# Designing a nanobody against POP5

The nanobody covered a surface of helices and loops, with exposed hydrophobic side chains among polar and charged ones, on ribonuclease P/MRP protein subunit POP5 from Mucoromycota. Every structure and binding effect described here was computed, not measured.

Target sequence: MVRLKNRWLLFEFIFDDTPDKFHLSTSSSYSSLSQKFEALSTRDVYSVIKDSIQLNFGDYGVGCIAASISVKYFSPFTNIGVLRVSRDHYHIVWGAMTFISQIKTRSCLIRVLHLGGTIKQCQLSAINYDRDQILLLRRQAELRGDTKSVNVDELFEQSKNQIMAMEQ

Starting nanobody: QVKLEESGGGLVQAGRSLRLSCAASEHTFVIFKMGWFRQAPGKERESVAVINLITGSTSYADSVKGRFTISRDNAKKTLYLQMNSLKPEDTAVYYCAAVEFSPDGTKSWGQGTQVTVSS

Residues are numbered sequentially along each chain, not by an antibody scheme. All changes were to the binder, and each round began from the best design so far.

## Round 1: Phe29Gly/Lys33Ile/Val99Ile/Thr106Tyr

In CDR1, Phe29 lay against target Gln158, and Lys33 hydrogen-bonded to the backbone of target Lys36. Lys33 and CDR3's Val99 both touched target Phe37, while Thr106 had no steady partner.

By the model, the variant was less likely to bind than the start, and it was dropped. It could not be placed reliably on the target. Losing the lysine's hydrogen bond may have contributed, but the four changes were not separated.

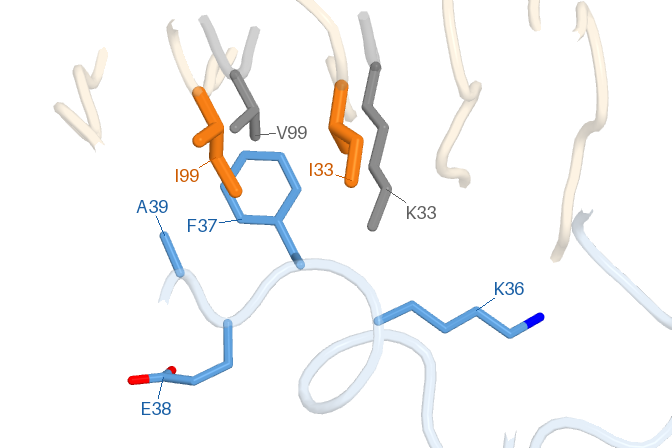
Lys33Ile/Val99Ile beside target Lys36, Phe37, Glu38 and Ala39, with old side chains gray, new ones orange and target residues blue. The close-ups each come from a single predicted structure, whose polar contacts are dashed; some don't hold up in repeat predictions, and the text doesn't count them.

## Round 2: Val50Thr

Val50 in CDR2 rested on target Leu33 and Phe37. Threonine left the modelled chance of binding about the same, so valine stayed.

The new residue kept both contacts, probably because it shares valine's branched shape. Nearby, binder Lys33 gained a hydrogen bond, while binder Ser47 and Ser59 each lost one.

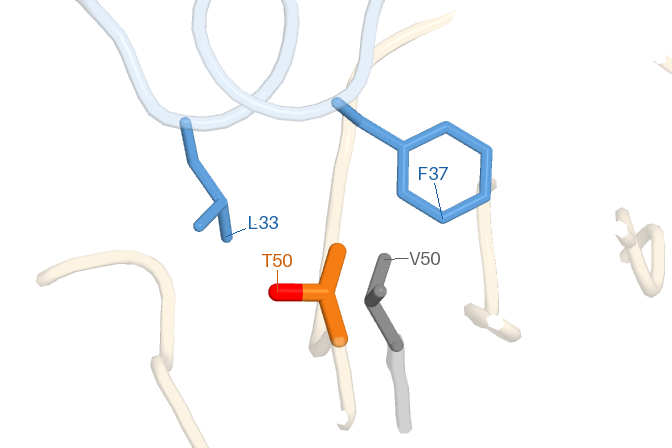
Val50Thr with target Leu33 and Phe37.

## Round 3: Met34Arg

Met34 in CDR1 only grazed target Phe37. With arginine there, the model judged binding more likely, and the change was kept.

Arg34 was just as marginal a partner, and binder Phe29, Ser59 and Asp104 lost interactions with target Gln158, Lys36 and Thr42, respectively. The contacts did not explain the gain.

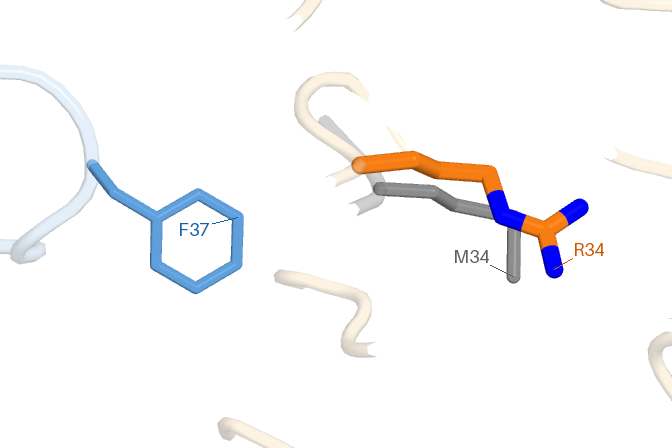
Met34Arg near target Phe37.

## Round 4: Arg34Val/Ser59Val

Arg34 hardly reached target Phe37, and Ser59 in CDR2 brushed target Leu33 and Lys36. The pair made binding less likely in the model and was discarded.

Val59 settled against both of its target neighbours, while Val34 stayed peripheral. Giving up the previously helpful arginine may have outweighed the extra hydrophobic contact.

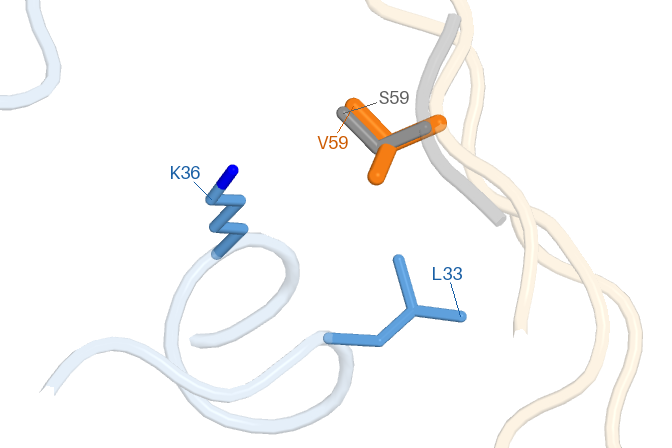
Ser59Val with target Leu33 and Lys36.

## Round 5: Phe32Tyr

Phe32 in CDR1 sat against target Pro76 and Phe77. The tyrosine variant was predicted to be about as likely to bind as the best design so far and was not adopted.

Tyr32 held the same partners, suggesting that the ring did the work and the hydroxyl added little.

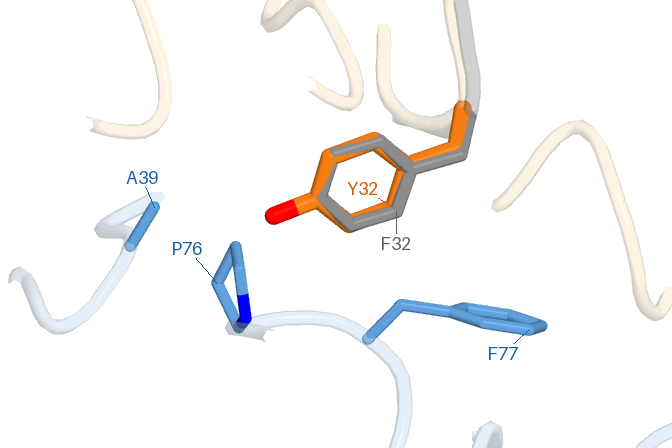
Phe32Tyr beside target Ala39, Pro76 and Phe77.

## Round 6: Ala97Asp/Phe101His

In CDR3, Ala97 touched target Phe37. Phe101 nestled among target Pro76, Phe77, Leu155, Gln158 and Ser159, its backbone hydrogen-bonded to target Gln162.

Binding became far less likely, by the model, and both changes were rejected. No dependable pose emerged. Aspartate probably put a charge against an aromatic ring, and histidine made a hydrophobic anchor more polar; either could have been costly.

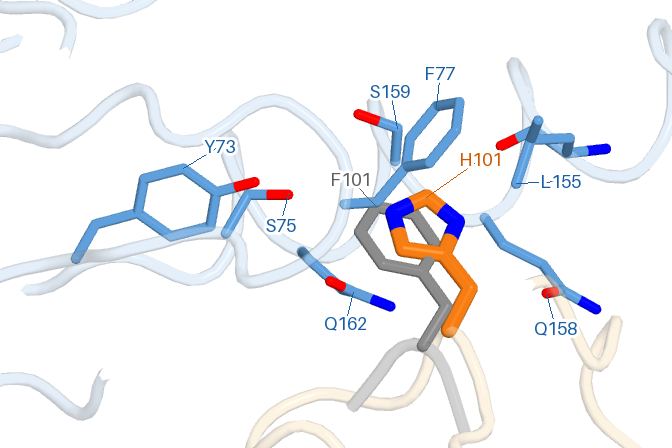
Phe101His among target Tyr73, Phe77, Leu155, Gln158 and Gln162.

## Round 7: Phe29Gly/Ile54Leu

Phe29 now only skimmed target Gln158 and Gln162, whereas Ile54 in CDR2 pressed into target Phe77, Leu137, Val150 and Leu155. The model rated this variant less likely to bind, so it was set aside.

Leu54 lost target Leu155 but gained a backbone hydrogen bond to target Arg144, and binder Phe101 lost its bond to target Gln162. Glycine may have loosened CDR1, though the blame could not be assigned to either change.

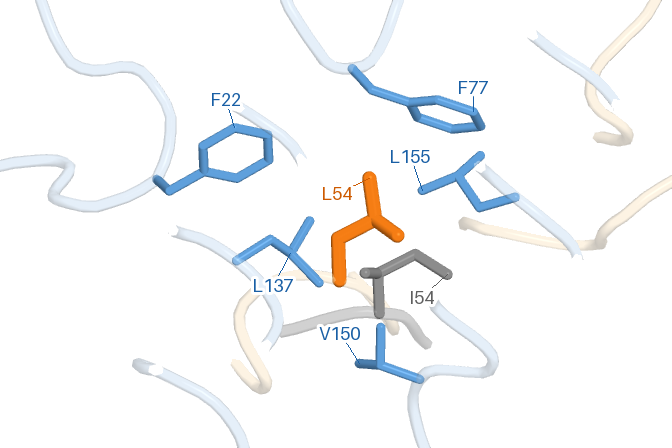
Ile54Leu with target Phe77, Leu137, Val150 and Leu155.

## Round 8: Phe29Gln/Leu53Lys/Ala98Pro/Asp104Ser

All four residues made only glancing contacts: Phe29 with target Gln158 and Gln162, CDR2's Leu53 with target Val150, and, in CDR3, Ala98 with target Phe37 and Asp104 with target Ser41 and Thr42.

The computed likelihood of binding fell sharply, and none was kept. The complex was too uncertain to interpret. One possibility is that proline, which lacks a backbone hydrogen-bond donor, distorted the base of CDR3.

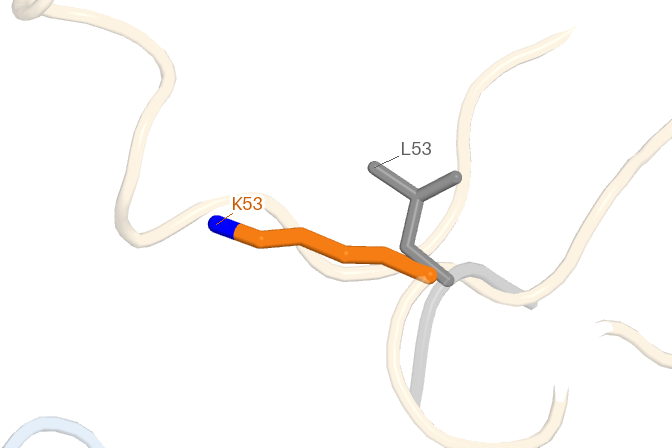
Leu53Lys laid onto the earlier design's pose, with no target residue close enough to draw.

## Round 9: Arg34Gln/Gly56Glu

Arg34 lay at the edge of target Phe37, and Gly56 in CDR2 just reached target Arg144 and Asp146. This design came out less likely to bind in the model and was abandoned.

Gln34 remained marginal, while Glu56 brought a negative charge close to target Asp146. Repulsion was a plausible cause, as was the loss of the arginine.

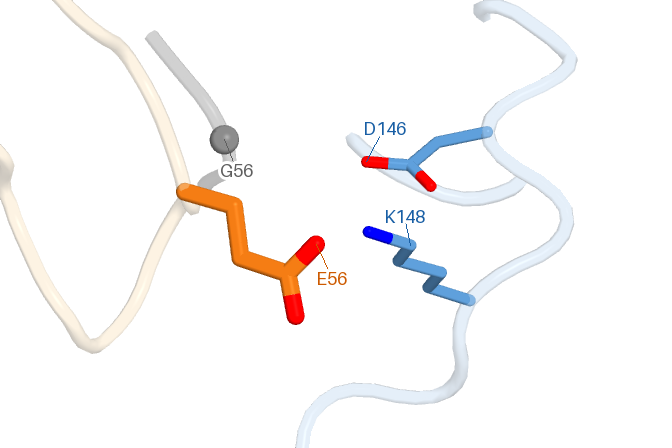
Gly56Glu near target Asp146 and Lys148.

## Round 10: Thr55Arg/Val99Arg

Thr55 in CDR2 touched target Leu137 and made a backbone hydrogen bond to target Arg144. Val99 leaned on target Phe37. Together the arginines made binding more likely, by the model, and both were carried forward.

Arg55 preserved the threonine's contacts. Arg99 kept target Phe37, reached target Glu38 and Ala39, and formed a salt bridge with that glutamate. Binder Val50 and Ser59 also engaged target Lys36. Arginine's long stem and charged tip seemed to suit the adjacent ring and acid, although neither change was tested alone.

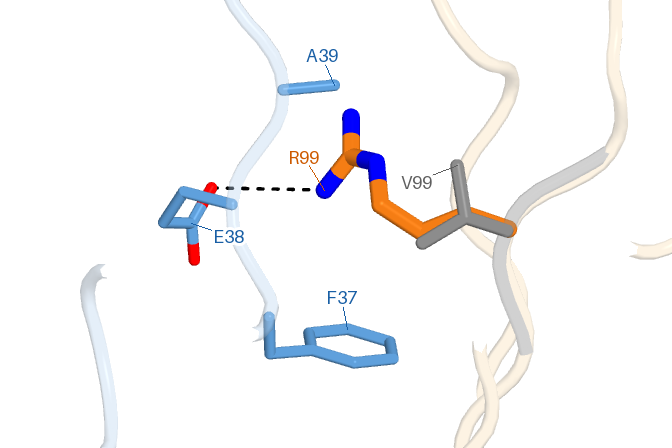
Val99Arg with target Phe37, Glu38 and Ala39.

## Round 11: Val30Arg/Arg55Gln

Val30 in CDR1 fitted against target Glu154 and Leu155, with a backbone hydrogen bond to target Gln158. Arg55 contacted target Leu137 and Arg144.

The model found the variant much less likely to bind, and the best design so far stood. No reliable placement was found. Arginine may have been too bulky for the valine's site despite the nearby glutamate, but losing Arg55 could also have mattered.

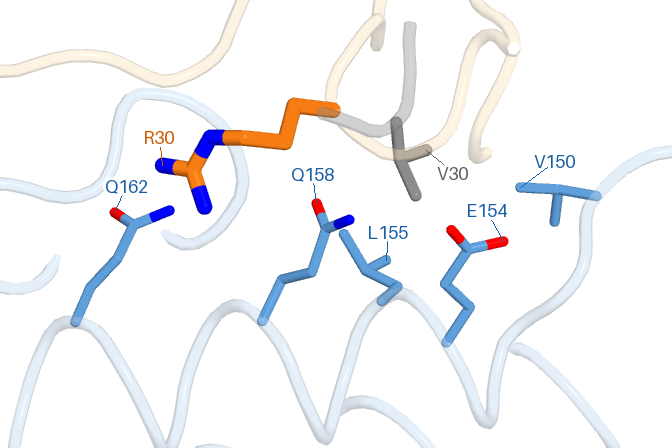
Val30Arg laid onto the earlier design's pose, near target Glu154, Leu155 and Gln158.

## Round 12: Ile54Ser

Ile54 was in contact with target Phe77, Leu137 and Val150. This single change left the nanobody far less likely to bind, according to the model, and isoleucine was retained.

The variant had no trustworthy pose. Small, polar serine presumably could not cover this hydrophobic patch.

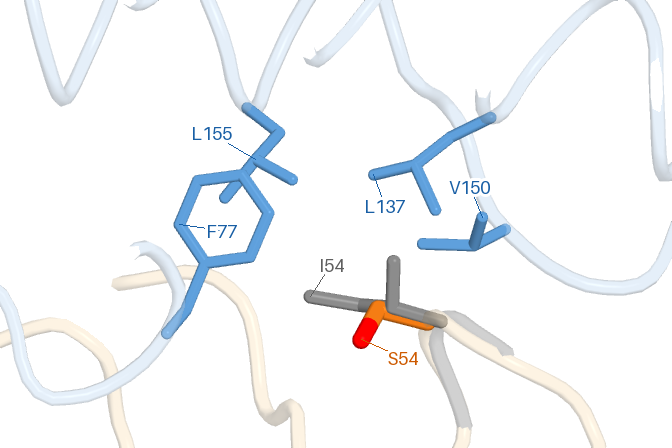
Ile54Ser laid onto the earlier design's pose, with target Phe77, Leu137, Val150 and Leu155.

## Round 13: Ile54Leu/Glu100Tyr/Pro103Asn/Thr106Ala

Ile54 still covered target Phe77, Leu137 and Val150. In CDR3, Pro103 touched target Gln162, while Glu100 and Thr106 had no consistent partners. Predicted binding became more likely, and all four changes were adopted.

Leu54 exchanged target Leu137 for Leu155 and added a backbone hydrogen bond to target Arg144. The new CDR3 residues made no steady contacts, but binder Val30 gained target Phe77 and binder Phe32 gained target Ala39, while Val30 and Phe101 lost their backbone bonds. Given leucine's showing in round 7, its companions probably mattered, perhaps by reshaping CDR3.

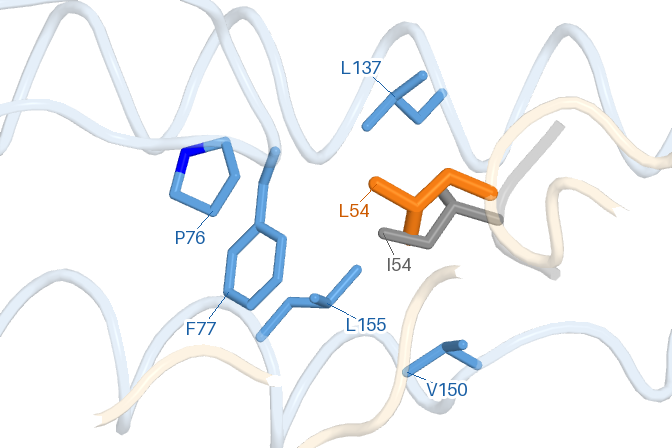
Ile54Leu among target Pro76, Phe77, Leu137, Val150 and Leu155.

## Round 14: Leu54Tyr/Arg99Lys

Leu54 touched target Phe77, Val150 and Leu155 and bonded to target Arg144. Arg99 lay along target Phe37 to Ala39, paired with Glu38. By the model, binding was far less likely, and the pair was dropped.

The nanobody took a different pose, with Tyr54 on target Leu109 and Lys99 against target Phe22, salt-bridged to target Asp16 and Asp20. Tyrosine may have overfilled the original site, or lysine may have been a poor substitute for arginine's flat guanidinium group.

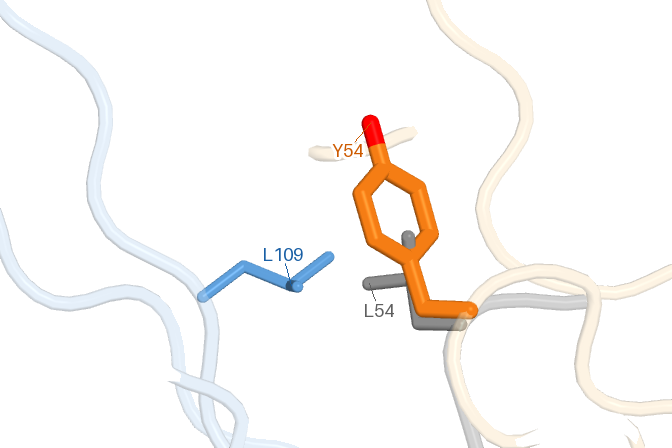
Leu54Tyr near target Leu109, with the old binder laid onto the new pose.

## Round 15: Leu53Glu/Gly105Pro

Leu53 lightly touched target Arg144, Ser149 and Val150, and Gly105 in CDR3 grazed target Ser41. The resulting design was more likely to bind, by the model, and both changes were kept.

Glu53 remained peripheral, but Pro105 lay against target Ala39, Leu40, Ser41 and Pro76, and binder Lys107 gained contact with target Phe37. Proline plausibly filled a gap and stiffened the loop, though a contribution from Glu53 could not be excluded.

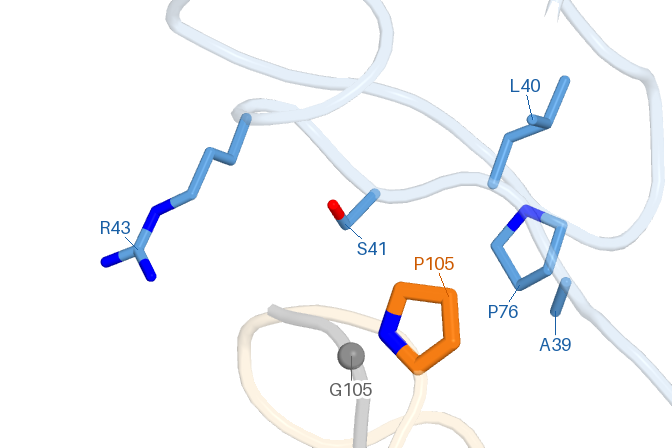
Gly105Pro with target Ala39, Leu40, Ser41 and Pro76.

## The best design and what the target favored

Round 15 gave the best design overall, predicted to be far more likely to bind than the start. It carried Met34Arg/Leu53Glu/Ile54Leu/Thr55Arg/Val99Arg/Glu100Tyr/Pro103Asn/Gly105Pro/Thr106Ala.

Final nanobody: QVKLEESGGGLVQAGRSLRLSCAASEHTFVIFKRGWFRQAPGKERESVAVINELRGSTSYADSVKGRFTISRDNAKKTLYLQMNSLKPEDTAVYYCAARYFSNDPAKSWGQGTQVTVSS

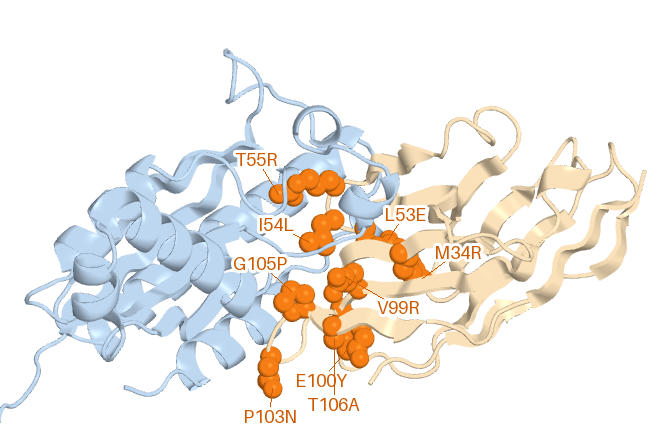
The final complex, with the target pale blue, the binder pale orange and side chains that differ from the start as orange spheres.

The predictions favored covering two hydrophobic regions. Target Phe37 was surrounded by the binder's own Phe37, Val50, Ala97 and the long stems of Lys33, Arg99 and Lys107, the last two also pairing with target Glu38. The region around target Pro76, Phe77 and Leu155 suited aromatic rings at binder positions 32 and 101, a compact valine at 30, and leucine or isoleucine at 54. Binder Pro105 sat between the regions, and arginine at binder position 34 helped for reasons the contacts left open.

The clearest thing to avoid was a small polar residue at binder position 54. With less certainty, because they came with other changes, the predictions also disfavored tyrosine there, arginine at 30, aspartate at 97, proline at 98, histidine at 101 and an acid at 56 facing target Asp146.